# Molecular recognition between a minibinder and nitrite reductase

The target was nitrite reductase [NAD(P)H] from Planctomycetota, possibly a single domain of the enzyme.

Target sequence: MKDDDELCICFHVSRRKVVQYIRVEKPSRVSQLSQCFGAGTGCGWCRPYLKQLMQQERPESLELPNAEAYASRRIEYRQQHP

Starting binder sequence: MENLVRRFKNVVKEDPEMSRKTARTQIYYMVLGYLAEQLGISLEEVSERAIQRLVKFFLRVYEAAQ

Folding the sequences together gives this model.
């Protein structure tokens, strides 16, 4: 996943914006990322990845799927979590 | 509506110590996304008045559960 790829697809929040928010605000709970333009508040697909990013000393270095794989897996997730 | 209520309950379960400010923001975006999806319109087209009506409802439910 590149910096400008959408991490929260529901609200079009980029990886860059989430990483920057985490570095500055240092949230302790995923729910606090709602302050980052609504990240994590939609379908729920990105919430495990938000948790992984929050646990990193260097969140910009976390390996995440490319945008196409990420979006495809979200479609499957949404079918299982309507 | 039932899906929205369930999603909100799950968020509260994951963060029972969530501040009132965080809860309001969480509810705002959950409502915004729900309305956009139900109406088949973009996020920017969702009526702010419709958002605030549902936000008030969920805030009352949340506060009553505290």
């Amino acid at each position: 996943m590149k910096d400008d790829d959408e991490l929260c697809i529901c609200f079009h929040v980029s990886r860059r914006k989430v990483v920057q928010y985490i570095r500055v605000e240092k949230p302790s709970r995923v729910s606090q990322l709602s302050q980052c333009f609504g990240a994590g508040t939609g379908c729920g697909w990105c919430r495990p990845y938000l948790k992984q990013l929050m646990q990193q000393e260097r969140p910009e270095s976390l390996e995440l799927p490319n945008a196409e794989a990420y979006a495809s897996r979200r479609i499957e997730y949404r079918q299982q979590h309507p | 509506m039932e899906n929205l209520v369930r999603r909100f309950k799950n968020v509260v379960k994951e963060d029972p110590e969530m501040s009132r400010k965080t809860a309001r923001t969480q509810i705002y975006y959950m409502v915004l996304g729900y309305l956009a999806e139900q109406l088949g319109i973009s996020l920017e087209e969702v009526s702010e008045r419709a958002i605030q009506r549902l936000v008030k409802f969920f805030l009352r439910v949340y506060e009553a559960a505290q």

All structures and binding outcomes described here were computed, not measured.

## The first helix and the adjoining loop

The first round changed the binder's asparagine 3 to glutamate and lysine 21 to isoleucine, and the variant was predicted to bind worse than the starting design. Glu3 rested against the target's Pro82, which Asn3 had only grazed, while position 21, in the second helix, stayed at the fringe of target Gln35. These contacts did not explain the decline.

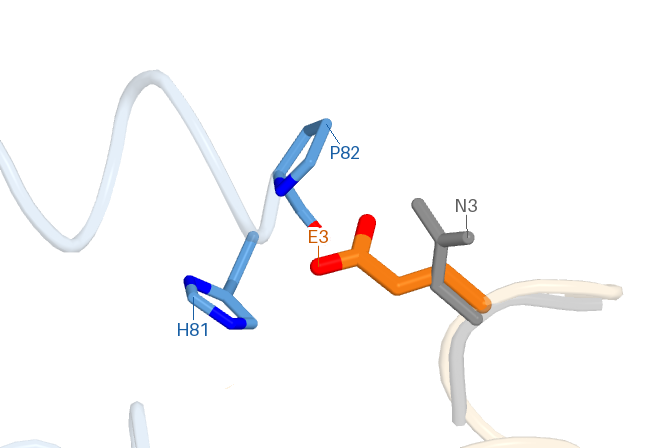
Asparagine 3 to glutamate near target His81 and Pro82, with the old side chain gray, the new one orange and target residues blue. Only one of the repeated predictions is pictured each time, with dashes for its possible hydrogen bonds; the text follows the consensus of the predictions, so the two can differ.

Mutating aspartate 15 to serine and methionine 18 to phenylalanine was strongly disfavored by the calculation. The variant could not be placed reliably on the target. In the binder's loop, Asp15 had formed a salt bridge with target Arg29 and a hydrogen bond with target Ser31, which Met18 had brushed. Either the lost charge or the added ring could have been responsible.

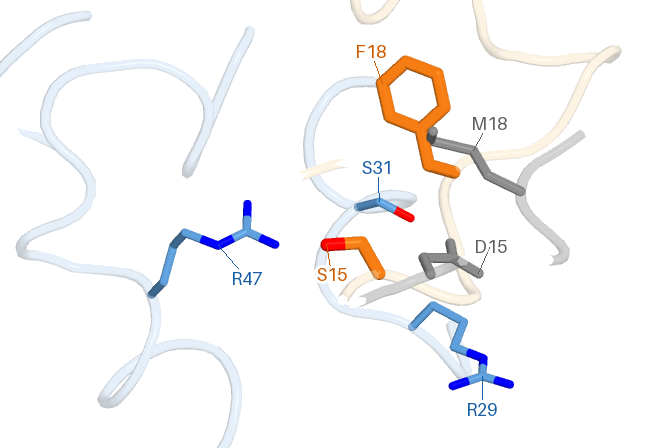
Aspartate 15 to serine and methionine 18 to phenylalanine, overlaid on the earlier pose beside target Arg29, Ser31 and Arg47.

## The second helix and target Phe11

With lysine 21 changed to tyrosine, tyrosine 29 to leucine and methionine 30 to asparagine, the design came out far behind in the prediction. No dependable binding geometry emerged. The binder's Tyr29 had lain against target Phe11, Phe37, Gly38 and Thr41, with Met30 also meeting that threonine. Removing the ring was a plausible cause, though not an isolated one.

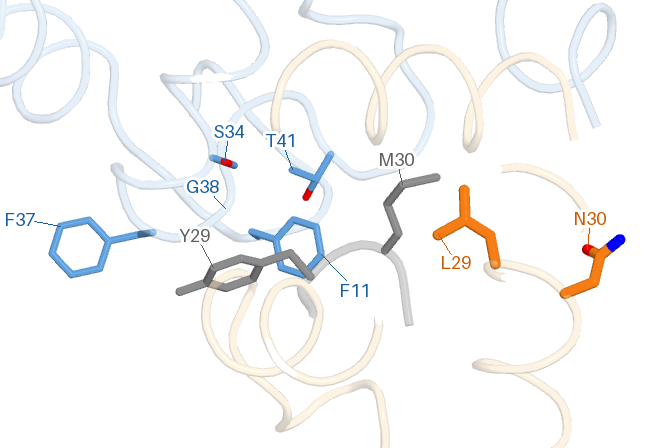
Tyrosine 29 to leucine and methionine 30 to asparagine, superimposed on the earlier pose near target Phe11, Phe37 and Thr41.

Glycine 33 to phenylalanine was predicted to stabilize the complex, and this variant replaced the starting design as the current lead. Glycine had scarcely reached target Phe11, whereas the ring covered target Cys10, Phe11, Gly42 and Cys43, probably burying a largely nonpolar surface. Elsewhere, binder Arg7 gained a hydrogen bond to the backbone of target His81, and binder Gln26 drew away from target Thr41.

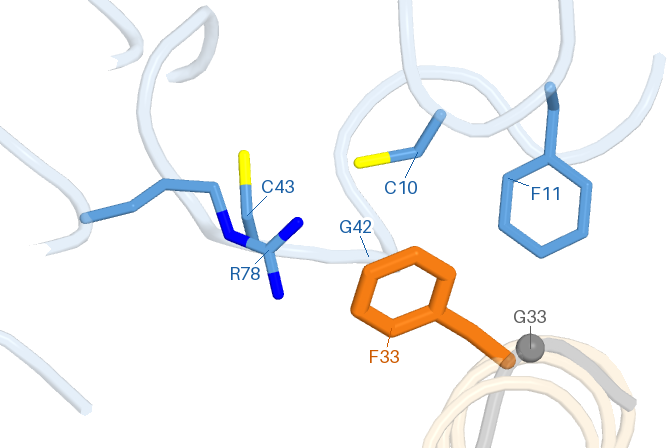
Glycine 33 to phenylalanine, shown with target Cys10, Phe11, Gly42 and Cys43.

The next round took phenylalanine 33 to valine, which was expected to hurt greatly relative to the current lead. The model no longer settled on a trustworthy arrangement. Hydrophobicity alone was apparently insufficient: valine is short, lacks a flat face to lay across this surface, and suits helices less well.

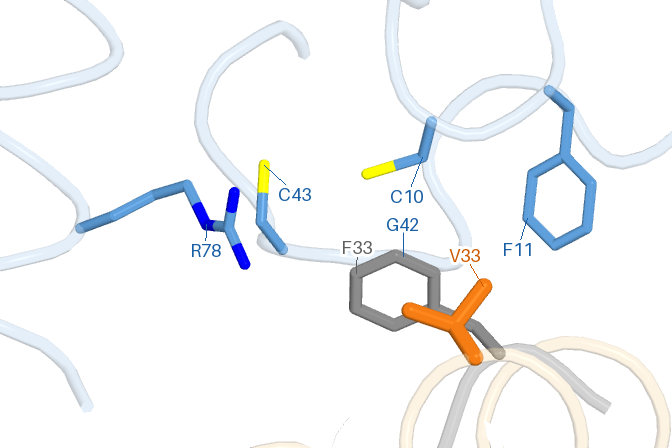
Phenylalanine 33 to valine beside target Cys10, Phe11, Gly42 and Cys43.

A variant combining glutamate 17 to arginine, methionine 30 to glutamine and leucine 43 to phenylalanine was predicted to bind far worse. Its placement was uncertain. Binder Glu17 had made no lasting contact, but Met30 had met target Thr41, and Leu43 had leaned on target Phe11 from a loop. Crowding by the larger residue at position 43 was one possible cause.

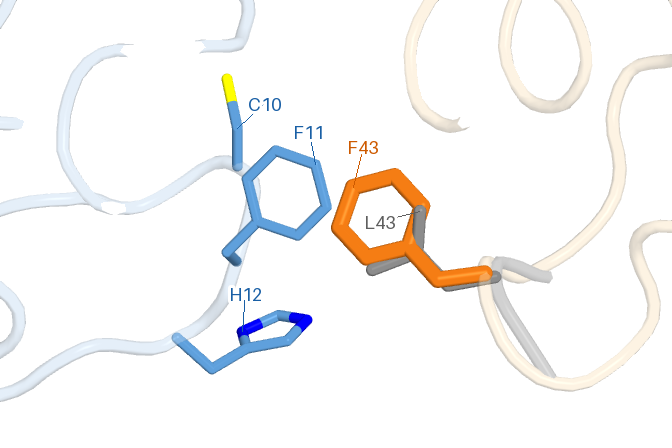
Leucine 43 to phenylalanine, laid onto the earlier pose near target Cys10, Phe11 and His12.

## Along the target's Ser31 to Thr41 stretch

Threonine 25 to glutamine was predicted to destabilize the complex. Binder Thr25 had sat against target Ser34 and Gln35, hydrogen bonding to the latter. Glutamine kept both neighbors but bonded to the Ser34 backbone instead, while binder Glu14 gained contact with target Lys51. The compact threonine seemed the better fit, perhaps because a long, flexible side chain costs more to immobilize.

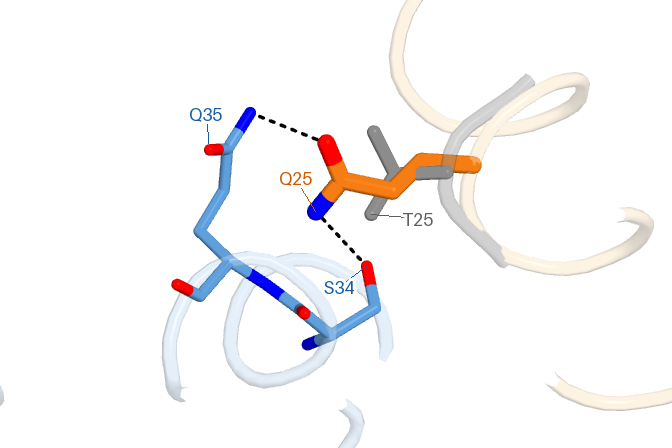
Threonine 25 to glutamine beside target Ser34 and Gln35.

Changing leucine 32 to lysine and valine 61 to isoleucine was favored by the calculation, and both mutations entered the current lead. Lys32 gave up leucine's contact with target Phe11, and position 61, in the third helix, had no persistent target contact before or after. Binder Asp15 and Met30 also lost their packing against target Ser31 and Thr41, respectively. The contacts offered no explanation for the gain.

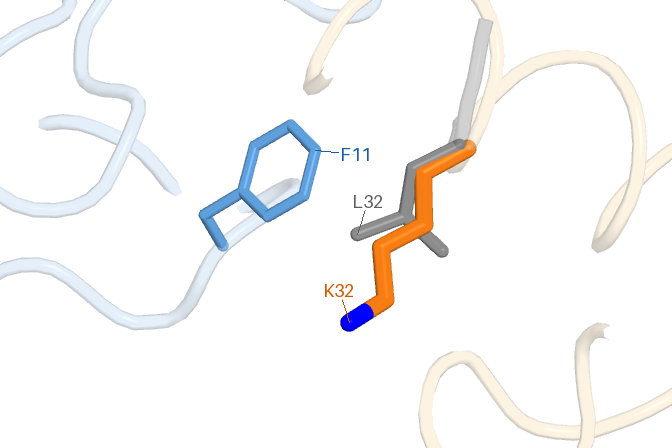
Leucine 32 to lysine, shown with target Phe11.

Tyrosine 29 to phenylalanine left the prediction essentially unchanged, and tyrosine was retained. Both rings lay against target Phe11, Phe37, Gly38 and Thr41, suggesting that the hydroxyl group contributed little.

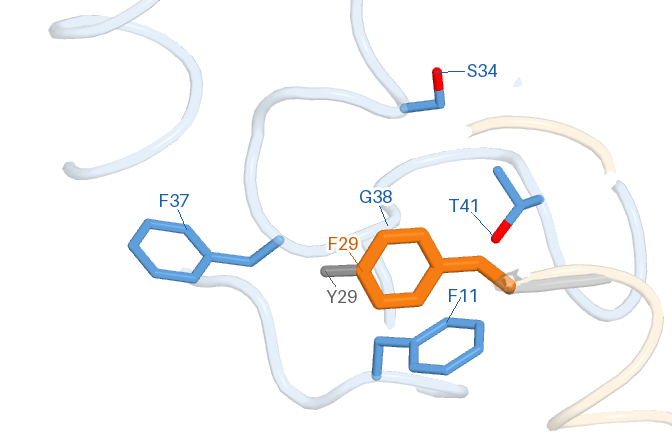
Tyrosine 29 to phenylalanine among target Phe11, Phe37, Gly38 and Thr41.

The pairing of arginine 7 to asparagine with threonine 25 to asparagine came out behind in the prediction. Binder Asn7 lacked arginine's hydrogen bond to the backbone of target His81. Binder Asn25 still touched target Gln35 but no longer bonded to it or reached Ser34. Either mutation might have accounted for the result.

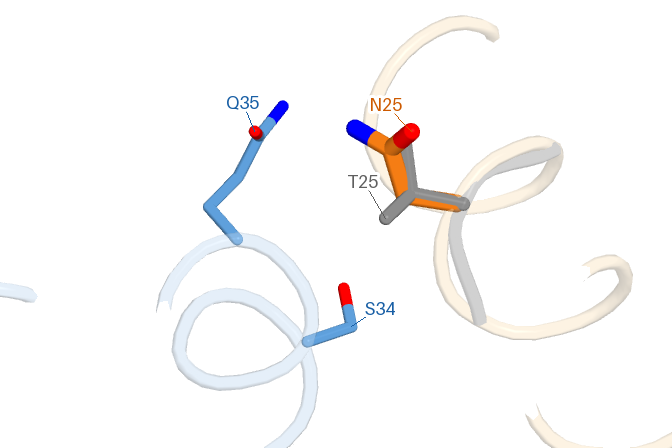
Threonine 25 to asparagine near target Ser34 and Gln35.

Threonine 22 to histidine, glutamine 26 to glycine and tyrosine 29 to isoleucine were together expected to hurt severely. No credible complex was obtained. In the current lead, Thr22 had contacted target Ser31 and Gln32, Gln26 had returned to target Thr41, and Tyr29 had covered the patch around target Phe37. All were disturbed at once, and glycine may also have loosened the helix.

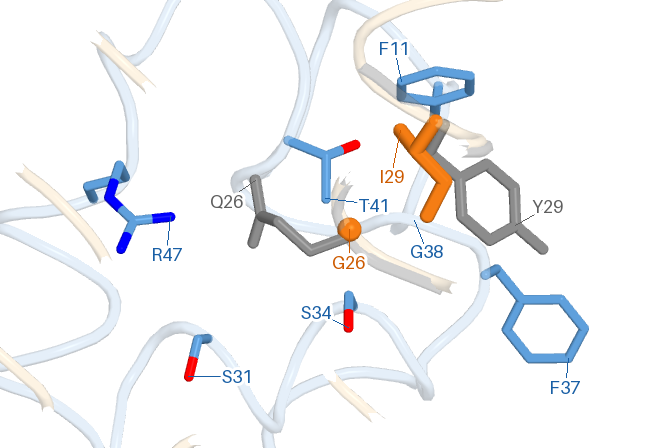
Tyrosine 29 to isoleucine and glutamine 26 to glycine, overlaid on the earlier pose with target Phe11, Ser31, Phe37 and Thr41.

When threonine 22 to histidine was combined with tyrosine 29 to tryptophan, the design was predicted to bind far worse. Both residues kept their neighbors and added hydrogen bonds, His22 to target Ser34 and the Ser31 backbone, and Trp29 to the Ser34 backbone. Binder Glu14 and Met30 also gained contacts, but Thr25 lost its bond to target Gln35. The bulkier side chains may have strained the fit, and new hydrogen bonds do not always repay the cost of displacing water.

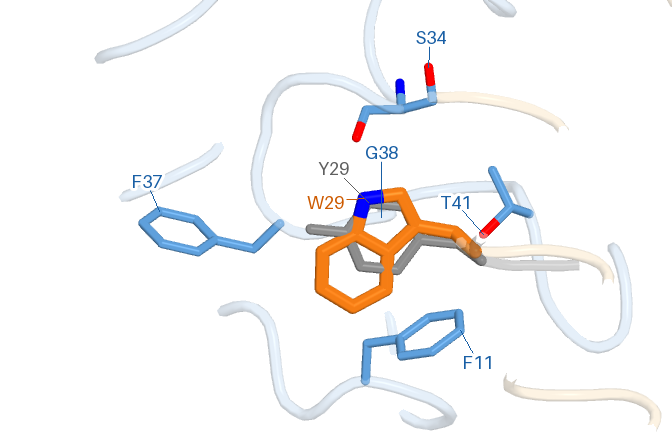
Tyrosine 29 to tryptophan with target Phe11, Ser34, Phe37 and Thr41.

With glutamine 26 changed to asparagine, valine 31 to glycine and phenylalanine 58 to leucine, the design came out ahead in the prediction and became the current lead. Asn26 traded contact with target Thr41 for hydrogen bonds to target Ser34 and the Ser31 backbone, and binder Met30 regained Thr41. Positions 31 and 58 had no sustained target contact. The shorter amide plausibly suited the serines, although its contribution was not tested alone.

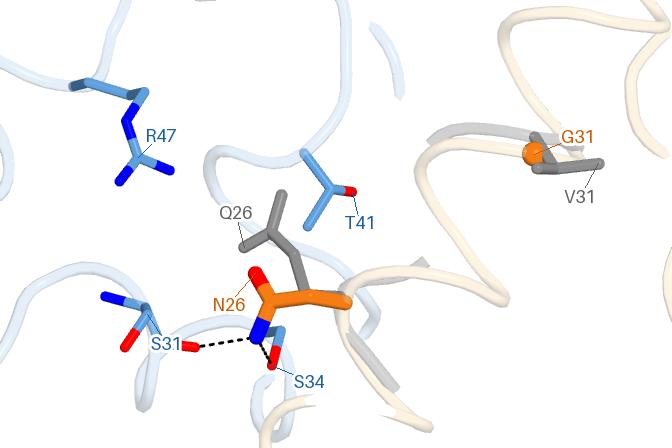
Glutamine 26 to asparagine and valine 31 to glycine, shown with target Ser31, Ser34 and Thr41.

## The target's Gly42 loop and the charged rim

Glutamate 14 to tyrosine, tyrosine 29 to leucine and phenylalanine 33 to tyrosine were jointly disfavored by the calculation. Position 14 lost its salt bridge with target Arg47, and Leu29 reached target Ser34 but left Phe37 and Gly38. Binder Arg7, which in the current lead bonded to the backbones of target Gly42 and Cys43, released both. Tyr33 kept the ring's contacts and added a hydrogen bond to target Arg78, but this and other peripheral gains apparently did not compensate.

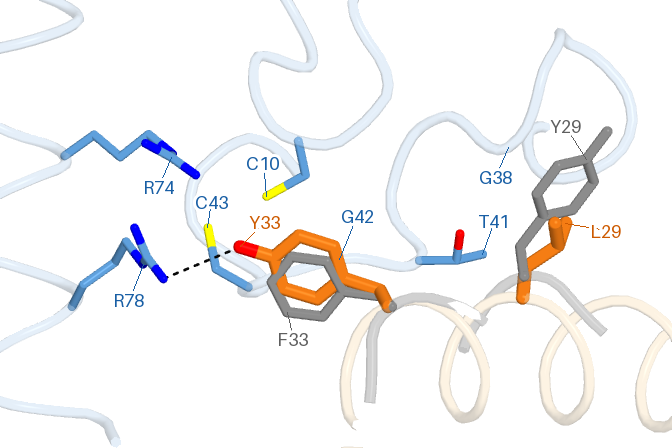
Phenylalanine 33 to tyrosine and tyrosine 29 to leucine near target Gly38, Gly42, Cys43 and Arg78.

Mutating arginine 7 to leucine and phenylalanine 33 to valine was predicted to destabilize the complex greatly. Leucine's side chain could not donate hydrogen bonds to the backbone at target Gly42 and Cys43. Val33 touched target Phe11 and Gly42 but fell short of Cys10 and Cys43, consistent with the earlier result for valine alone.

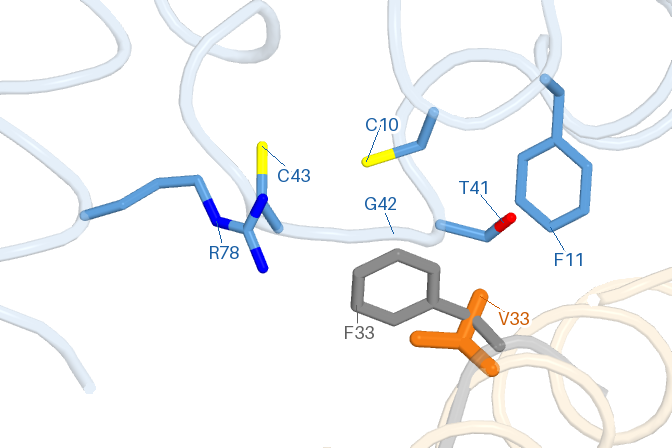
Phenylalanine 33 to valine, shown with target Cys10, Phe11, Gly42 and Cys43.

Methionine 30 to serine came out about level in the prediction and was not adopted. A hydrogen bond to the backbone of target Thr41 replaced methionine's packing there, while binder Arg7 moved from the backbones of target Gly42 and Cys43 to those of His81 and Pro82. The exchanges appeared to balance.

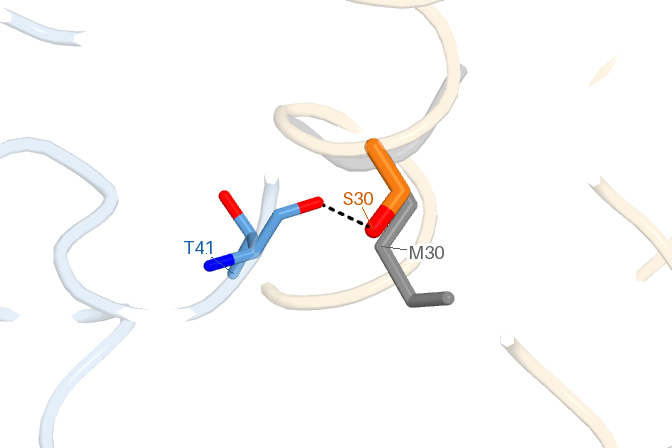
Methionine 30 to serine beside target Thr41.

A round comprising proline 16 to isoleucine, glutamate 37 to tyrosine and leucine 43 to isoleucine was expected to hurt substantially. Tyr37 only skimmed target Arg78 and Pro82, forfeiting the salt bridge to that arginine, and Ile16 lost proline's faint contact with target Arg29. Ile43 stayed on target Phe11, joined by binder Lys32. The missing charge pair was a likely contributor, as was a less constrained loop without proline.

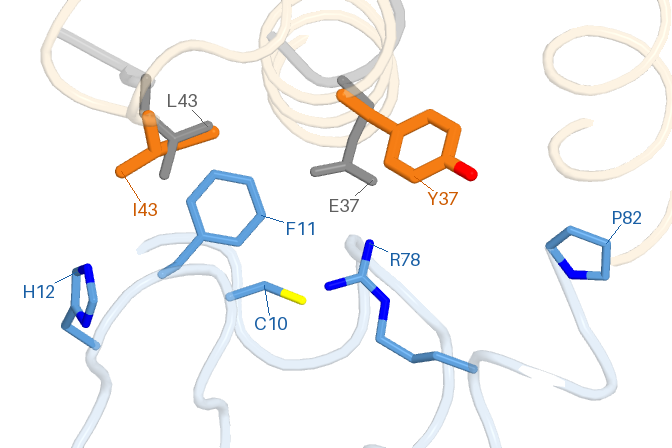
Leucine 43 to isoleucine and glutamate 37 to tyrosine with target Phe11, Arg78 and Pro82.

Valine 11 to isoleucine, tyrosine 29 to tryptophan and glutamate 37 to alanine gave a design predicted to bind worse. Ile11 made fuller contact with target Arg47, and Trp29 kept tyrosine's neighbors. However, Ala37 could not pair with target Arg78, and binder Arg7 lost its bond to the backbone of target Cys43. Both the lost acid and the larger ring remained possible causes.

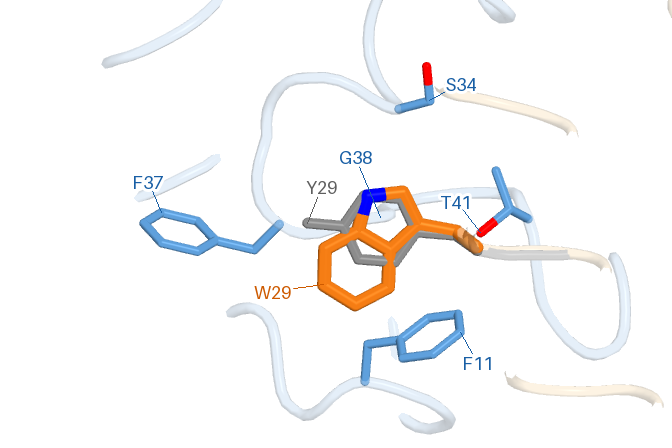
Tyrosine 29 to tryptophan among target Phe11, Phe37, Gly38 and Thr41.

## The interface as a whole

The best design was predicted to bind far better than the start, with a confidently modeled interface. It carried glycine 33 to phenylalanine, leucine 32 to lysine, valine 61 to isoleucine, glutamine 26 to asparagine, valine 31 to glycine and phenylalanine 58 to leucine.

Final binder sequence: MENLVRRFKNVVKEDPEMSRKTARTNIYYMGKFYLAEQLGISLEEVSERAIQRLVKFLLRIYEAAQ

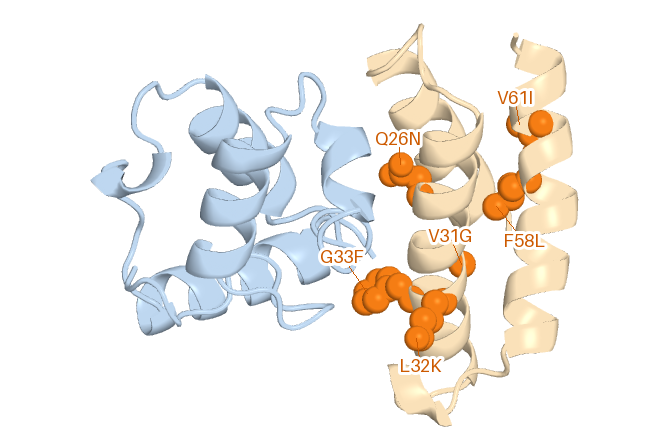
The final complex, with the target pale blue, the binder pale orange and side chains that differ from the start as orange spheres.

The predictions favored a helix presenting aromatic rings at binder positions 29 and 33 to the surface around target Phe11. The evidence was clearest for Phe33, which also reached target Cys10, Gly42 and Cys43, while tyrosine and phenylalanine served about equally at 29. Compact polar residues, Thr22, Thr25 and Asn26, faced the target between Ser31 and Gln35. Position 30 accepted methionine or serine.

Around this center, the favored design kept the acids Glu14, Asp15 and Glu37 near target Arg47, Arg29 and Arg78, respectively, with Arg7 bonding to target backbone and Leu43 against target Phe11. These positions were tested only in combinations, so their individual importance was less certain.

The calculations argued against valine at 33 and glutamine at 25, and against combinations that removed the rim acids or Arg7, put histidine at 22, or placed an aliphatic residue or tryptophan at 29.